# Swapping residues in a minibinder against a Microbacterium collagen-like protein

The target is a collagen-like protein from Microbacterium, possibly just one domain of it.

Target sequence: MEELRDQNGHVVGWIEDDRLRSLDGNVVGWLVLDDLVYSLRGQHVGWYEDGQFWDLNGRVVVFTQGATGGPAKPGLSGVPGTPGLSGVPGRPGLSGVHGKPGYSGSWSSQDWESYLSARS

Starting minibinder sequence: SFEELAARSPAFKGMMSIYRYELAKLERKLAAATGEDERDALRRKIRSLAPDMMREFLEVNPEFAELKRRNQ

Predicted starting complex, target first:
Amino acid sequence: MEELRDQNGHVVGWIEDDRLRSLDGNVVGWLVLDDLVYSLRGQHVGWYEDGQFWDLNGRVVVFTQGATGGPAKPGLSGVPGTPGLSGVPGRPGLSGVHGKPGYSGSWSSQDWESYLSARS
Amino acid sequence: SFEELAARSPAFKGMMSIYRYELAKLERKLAAATGEDERDALRRKIRSLAPDMMREFLEVNPEFAELKRRNQ
């Protein structure tokens, strides 16, 4: 399981295989085909590439320790204790893939929660 | 019919969009690949993509699975 950090270096979520989890260990989204990011409601919200999660405007929401490119990364906070992992819900029908934007050196205005809760 | 349901299904259209995305990516990789082993692996991935995605789609969309079963 791999930590996901916000622009302040704080752990805000996790990757577990193809599941995206909240800090508390609840499934909040999916990786599809290793690089397509889908919300729990089945909406395409971005891409996982270069060790980080890109939104539909090509800005970074969260990153892993291995991230390359994108915005300058902060100092890293401590890793919290591993959460209890909730069960994996059934995957919904998935919406169509958006056109990929140019990736920028900017942070998204979305946090992890709003990124994976995006309604449209 | 299967075709009629697919034509009005957001889930089926989403699956097709993901298929086209991945197929285009694999075809670009194949066009750029020079090694025989890499080219063979990419060809296998391209051949299996549609049937693998259909199998997964049918697992989570039982109404389509029923229509497909009745047409066999």

Every structure here is a computer model, and every effect on binding is predicted from those models rather than measured.

## Methionine in place of Tyr21

Putting methionine in place of the binder's Tyr21 gives a large predicted loss. In the starting design, this tyrosine on helix 2 hydrogen-bonds to the target's Asp35 and lies against Asp35, Leu36 and Val97. Methionine is hydrophobic but has neither the flat ring nor the hydroxyl, and either could be missed. The variant cannot be placed reliably on the target, so its contacts are unknown. The starting design remains the current lead.

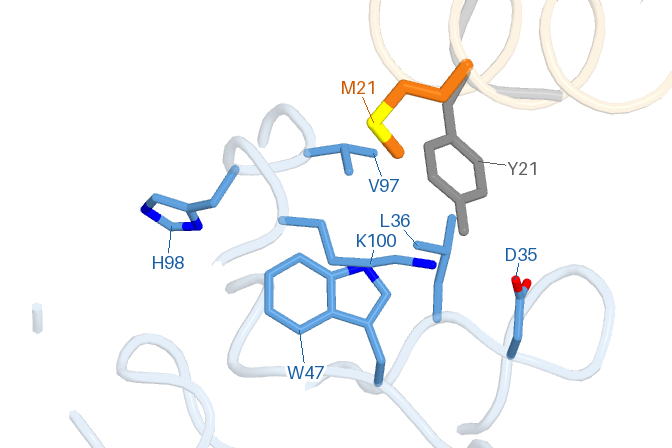
Methionine in place of Tyr21, laid onto the earlier pose near target Asp35, Leu36, Trp47 and Val97, with the old side chain gray, the new one orange and target residues blue. Each close-up shows one of several predicted models, with close polar atoms joined by dashes; the text counts only contacts that most of the models share.

## Alanine in place of Gly14

With alanine in place of Gly14, predicted affinity increases. The glycine, on helix 2, only grazes the target loop at Leu94, Ser95 and Gly96, whereas alanine's methyl group rests against Ser95. Alanine also favors helices more than glycine does, so the swap may both fill a small gap and steady the helix.

Farther along, the binder's Lys25, already salt-bridged to target Asp35, settles against that residue and gains a hydrogen bond to the backbone of target Leu33. The binder's Ile18 loses contact with target Leu36. This variant becomes the current lead.

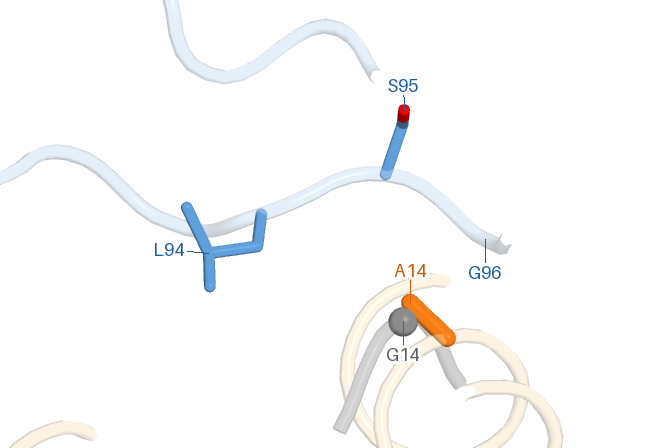
Alanine in place of Gly14, beside target Leu94, Ser95 and Gly96.

## Alanine in place of Glu3, threonine in place of Val60

Alanine in place of Glu3, together with threonine in place of Val60, leaves predicted affinity about the same. Neither position, on binder helices 1 and 3 respectively, keeps a consistent contact with the target before or after, which fits the outcome. Neither swap is kept.

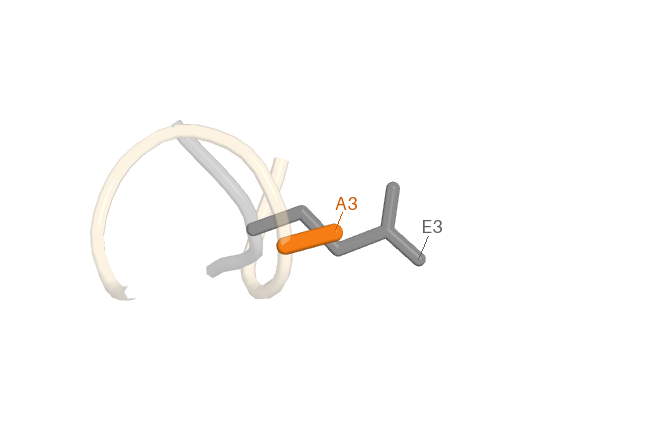
Alanine in place of Glu3, with no target residue near enough to draw.

## Glycine in place of Glu22

Glycine in place of Glu22 comes out ahead in the prediction. The glutamate, on helix 2, leans on the target's Leu33, but it also holds a negative charge close to the target's negative Asp35. Glycine only brushes Leu33 and has no charge. Relief from repulsion, and perhaps from crowding, seems to outweigh the lost contact and glycine's usual cost in a helix. The current lead now carries Ala14 and Gly22.

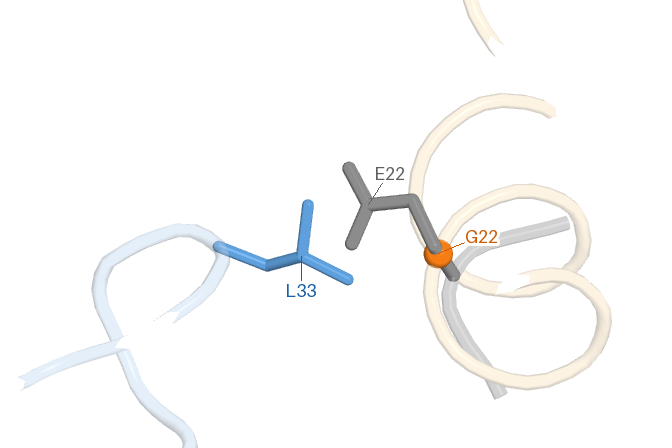
Glycine in place of Glu22, next to target Leu33.

## Phenylalanine in place of Ala14 and of Lys25

Predicted affinity decreases sharply with phenylalanine in place of both Ala14 and Lys25. In the current lead, Ala14 sits against the target's Ser95, while Lys25 bonds to Asp35 and the Leu33 backbone. The variant has no trustworthy modelled position on the target. A ring may be too bulky at 14, and it cannot make lysine's salt bridge or hydrogen bond at 25, but the two effects cannot be separated. Both swaps are dropped.

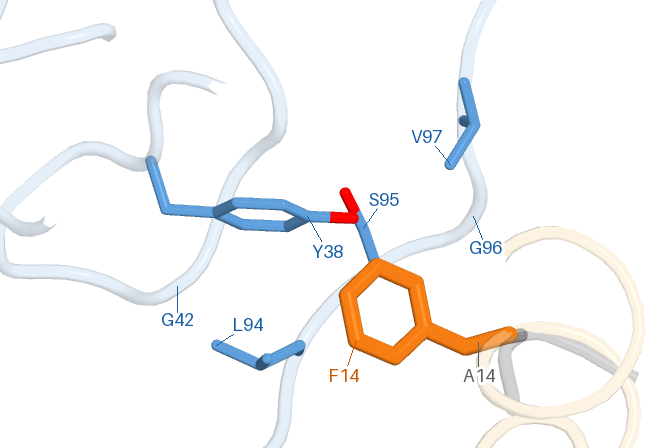
Phenylalanine in place of Ala14, laid onto the earlier pose near target Tyr38 and the loop from Leu94 to Val97.

## Glutamate in place of Gly22 and of Lys29

Glutamate in place of Gly22 and of Lys29 comes out far behind in the prediction. Glu22 again lies against the target's Leu33, with its charge near Asp35. The binder's Ile18 loses its contact with Leu33, and Lys25 loses its hydrogen bond to that residue's backbone.

The result agrees with the earlier predicted gain from removing Glu22. Position 29, also on helix 2, makes no lasting contact in either form, but reversing its charge makes the helix still more negative and may add to the loss. The current lead stands.

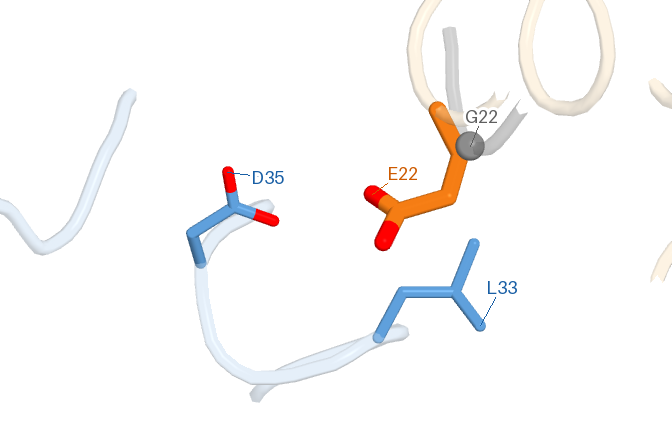
Glutamate in place of Gly22, near target Leu33 and Asp35.

## Glutamine in place of Ala14, asparagine in place of Glu56

The predicted effect of glutamine in place of Ala14 and asparagine in place of Glu56 is negative. Glutamine touches the target's Gly96 as well as Ser95, though a long polar side chain may fit this spot less comfortably than a methyl group. On helix 3, Asn56 gives up the salt bridge that Glu56 makes with the target's Arg91. Either change could be responsible, and neither is kept.

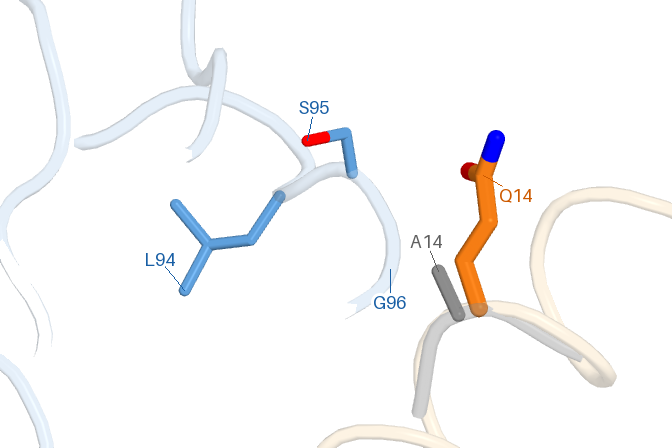
Glutamine in place of Ala14, beside target Leu94, Ser95 and Gly96.

## Alanine in place of Tyr21

Alanine in place of Tyr21 is predicted to diminish binding. In the current lead, the tyrosine hydrogen-bonds to the target's Asp35 and nestles among Asp35, Leu36, Trp47 and Val97. Alanine reaches only Val97, so the bond and most of the packing disappear, which probably explains the loss. The binder's Ile18 gains a contact with target Tyr38, while the binder's Arg28 comes close to another positive charge, target Lys100. Tyr21 stays.

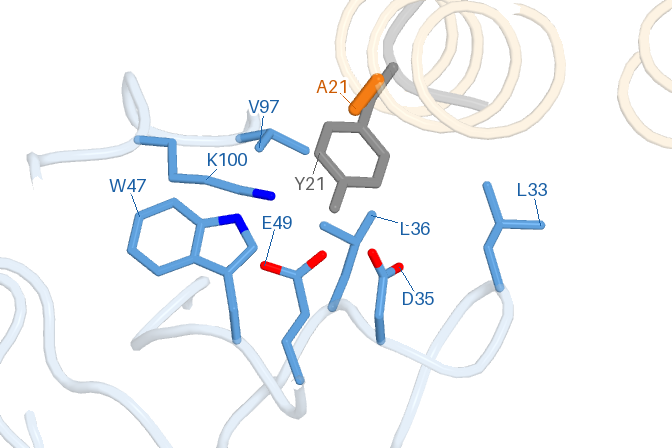
Alanine in place of Tyr21, with target residues including Asp35, Leu36, Trp47 and Val97.

## Glutamine in place of Glu56

Glutamine in place of Glu56 makes little difference to predicted affinity. The neutral amide loses the salt bridge to the target's Arg91 and finds no other regular partner. That bridge therefore seems to contribute little, as is common when water competes for both charges. This also casts suspicion on Gln14 in the earlier pair, although asparagine and glutamine need not behave alike at 56. The current lead keeps Glu56.

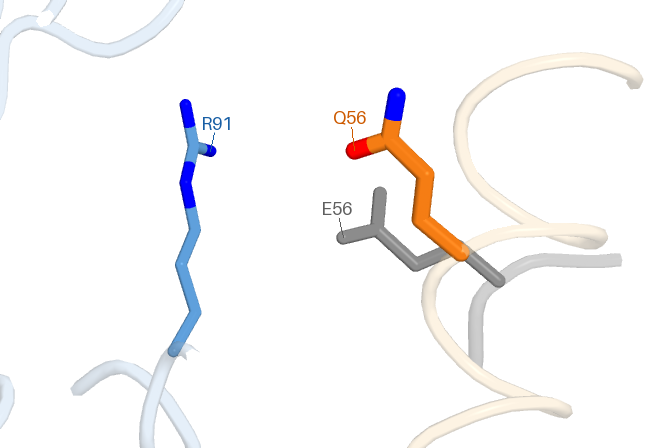
Glutamine in place of Glu56, near target Arg91.

## Phenylalanine in place of Tyr21

A large predicted loss follows from phenylalanine in place of Tyr21. The ring still contacts the target's Asp35, Leu36, Trp47 and Val97, but the hydrogen bond to Asp35 is gone. Since the two side chains differ only by a hydroxyl, that group appears to matter greatly.

The contacts alone do not explain why phenylalanine fares worse than alanine, which also lacks the bond. One possibility is that the ring shields Asp35 from water without offering it a partner. The swap is discarded.

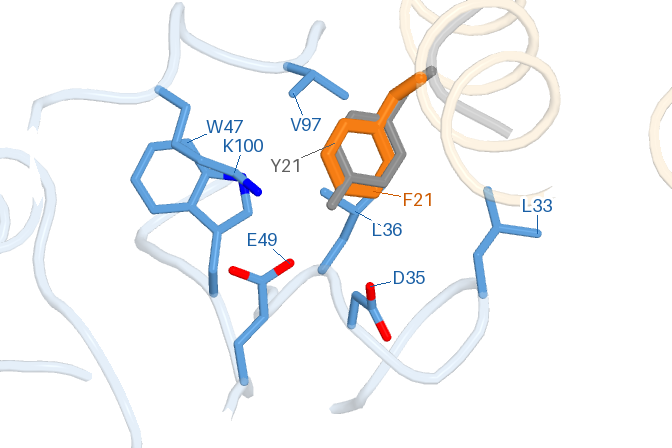
Phenylalanine in place of Tyr21, with target residues including Asp35, Leu36, Trp47 and Val97.

## Aspartate in place of Tyr21

With aspartate in place of Tyr21, the predicted effect is strongly negative. No dependable arrangement of the complex emerges, so any explanation rests on tyrosine's old surroundings. Aspartate would remove the ring from beside the target's Leu36, Trp47 and Val97, and would offer Asp35 a like charge instead of a hydrogen-bond donor. The current lead is unchanged.

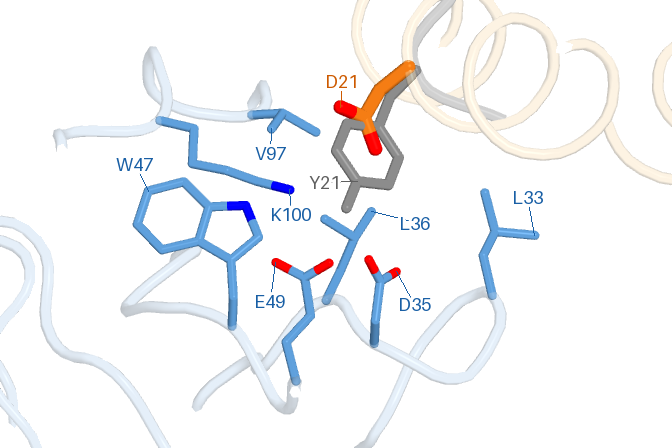
Aspartate in place of Tyr21, laid onto the earlier pose near target Asp35, Leu36, Trp47 and Val97.

## Arginine in place of Glu59, threonine in place of Val60

Arginine in place of Glu59, combined with threonine in place of Val60, is predicted to boost binding. Neither of the old helix 3 residues engages the target consistently. Now Arg59 hydrogen-bonds to the backbone of the target's Arg91, and Thr60 rests against Gly93. The two arginines bring like charges together, but the new contacts apparently outweigh this.

Thr60 made no such contact when paired with Ala3 in an earlier lead, so it may depend on Arg59. Arginine is not tested alone, however, and the credit belongs to the pair. Both swaps join Ala14 and Gly22 in the current lead.

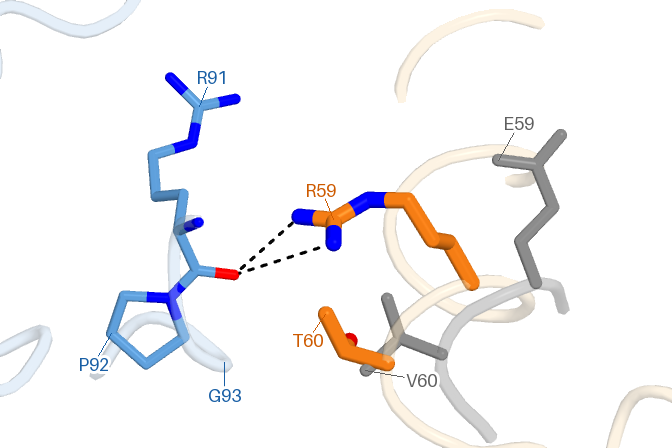
Arginine in place of Glu59 and threonine in place of Val60, beside target Arg91, Pro92 and Gly93.

## Histidine in place of Asn61, aspartate in place of Asn71

The variant with histidine in place of Asn61 and aspartate in place of Asn71 comes out behind in the prediction. His61, in the loop after helix 3, just skims the target's Gly93, which Asn61 does not regularly reach. Position 71 on helix 4 stays out of contact. Meanwhile the binder's Arg59 loses its backbone bond and close approach to target Arg91, and Thr60 leaves Gly93. Disturbing this patch is a plausible cause, and both swaps are set aside.

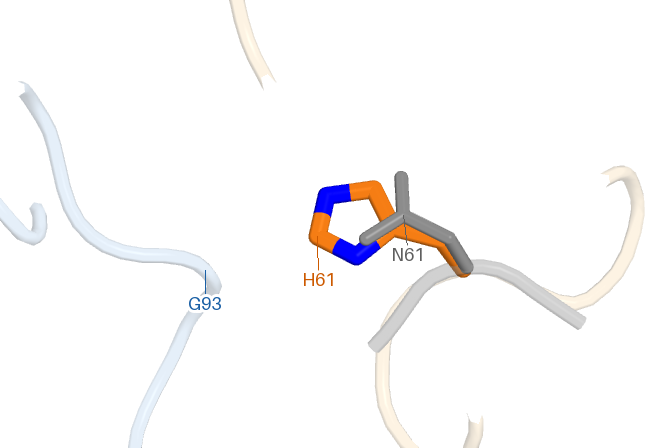
Histidine in place of Asn61, near target Gly93.

## Aspartate in place of Glu63

Predicted affinity holds roughly level with aspartate in place of Glu63. The swap shortens a helix 4 side chain while keeping its charge, and neither version has a stable contact with the target. It is not carried forward.

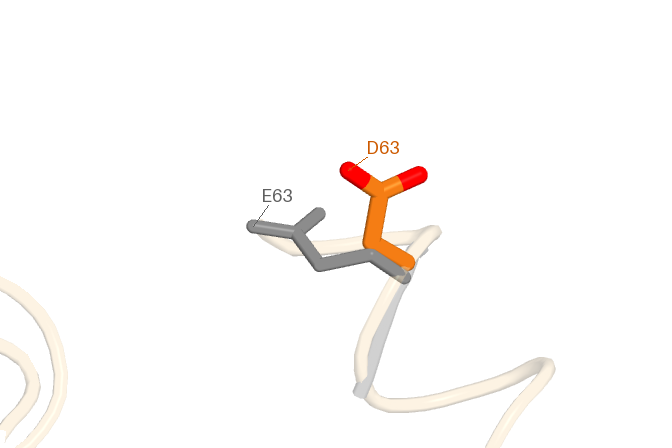
Aspartate in place of Glu63, with no target residue close enough to show.

## Alanine in place of Asp37

Alanine in place of Asp37 brings no clear predicted gain or loss. It removes a negative charge from helix 3, as the earlier swap at 22 did from helix 2, but here there is no steady target neighbor to respond. The current lead retains Asp37.

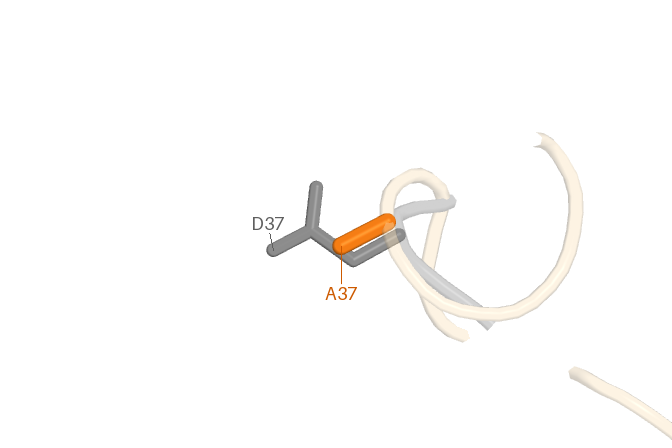
Alanine in place of Asp37, with no target residue in drawing range.

## Serine in place of Glu36

The predicted effect of serine in place of Glu36 is essentially neutral. Neither the long acid nor the small polar side chain holds on to the target, suggesting again that this stretch of helix 3 matters little to the interface. Glu36 stays.

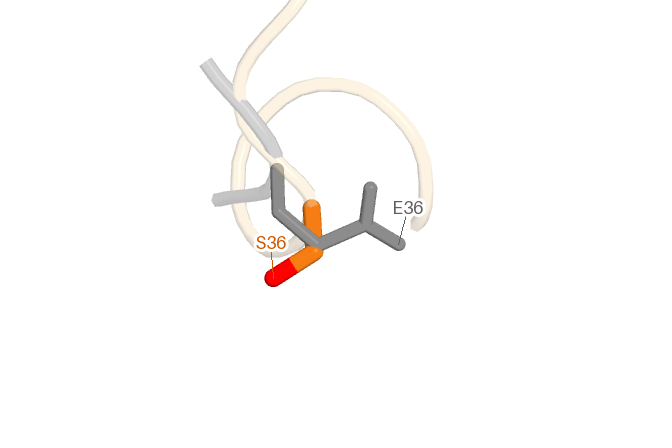
Serine in place of Glu36, with no target residue near enough to appear.

## Leucine in place of Gly22, glutamate in place of Ala24

Predicted affinity decreases with leucine in place of Gly22 and glutamate in place of Ala24. Leucine lies against the target's Leu33 and Leu36, and the binder's Tyr21 gains a hydrogen bond to target Lys100. However, the binder's Ile18 and Lys25 lose their respective contact and backbone bond with Leu33, just as in the variant with Glu22 and Glu29.

Leucine is uncharged, so bulk at 22 may itself shift helix 2 against the target. Glu24 makes no consistent contact, but its added charge could also contribute. Neither swap is kept.

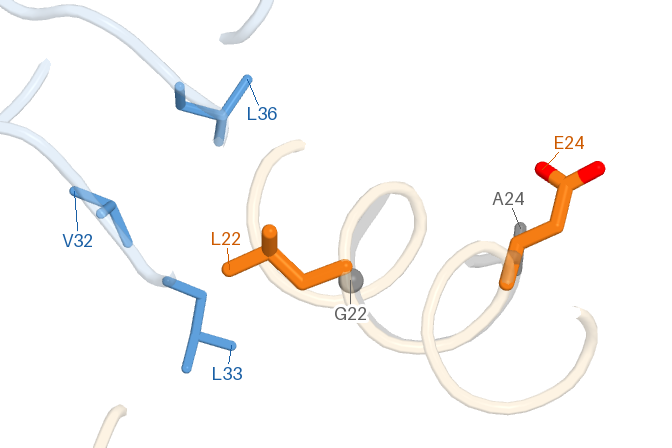
Leucine in place of Gly22 and glutamate in place of Ala24, with target Val32, Leu33 and Leu36.

## Histidine in place of Asn61

On its own, histidine in place of Asn61 gives a predicted loss, so the earlier result does not require Asp71. Histidine again makes only glancing contact with the target's Gly93. This time the binder's Arg59 loses just its charge proximity to target Arg91, which should hardly hurt, so the contacts do not explain the outcome. Asparagine often stabilizes the turn at a helix end and may do so here. It stays in the current lead.

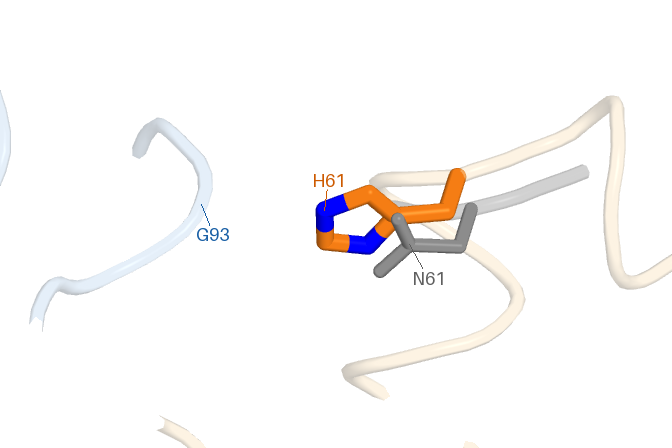
Histidine in place of Asn61 as a single swap, near target Gly93.

## Arginine in place of Ala41, leucine in place of Met53

Arginine in place of Ala41 and leucine in place of Met53 leave the prediction about where it was. Both sit on helix 3. Position 41 has no regular target partner either way, and Leu53 gives up only methionine's faint contact with the target's Leu33. The swaps are not adopted.

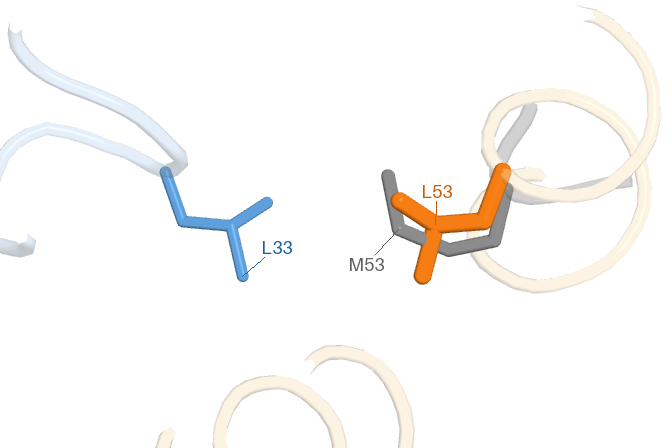
Leucine in place of Met53, near target Leu33.

## The resulting design

The best design has alanine in place of Gly14, glycine in place of Glu22, arginine in place of Glu59 and threonine in place of Val60. It comes out far ahead of the starting design in the prediction, and its interface is modelled with confidence.

Final sequence: SFEELAARSPAFKAMMSIYRYGLAKLERKLAAATGEDERDALRRKIRSLAPDMMREFLRTNPEFAELKRRNQ

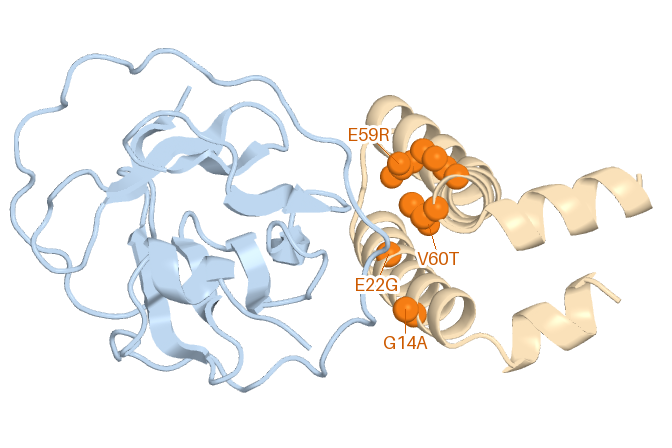
The whole final complex, with the target pale blue, the binder pale orange and the side chains that differ from the start as orange spheres.

## What this target wants from a binder

The predictions favor an interface built around tyrosine at binder position 21, with its ring against the target's Leu36, Trp47 and Val97 and its hydroxyl bonded to Asp35. All four replacements bring predicted losses, even phenylalanine.

Along the same helix, the models keep the binder's hydrophobic Ile18 against target Leu33, Tyr38, Leu94 and Val97. The binder's Ser17 bonds to the target's Val97 backbone, and its positive Lys25 to Asp35 and the Leu33 backbone. None of these three is swapped alone, so their roles are inferred mainly from contacts.

Small residues are favored on either side: alanine at 14 against the target's Ser95, and glycine at 22 beside Leu33. On helix 3, the predictions favor Arg59 and Thr60 together against the target loop from Arg91 to Gly93, while the Glu56 salt bridge appears dispensable.

The predictions argue against a negative charge near the target's Asp35 and against histidine at binder position 61. Less certainly, since the evidence comes from paired swaps, they also argue against large side chains at 14 and 22. The swaps tried at binder positions 3, 36, 37, 41, 53 and 63 offer no predicted advantage.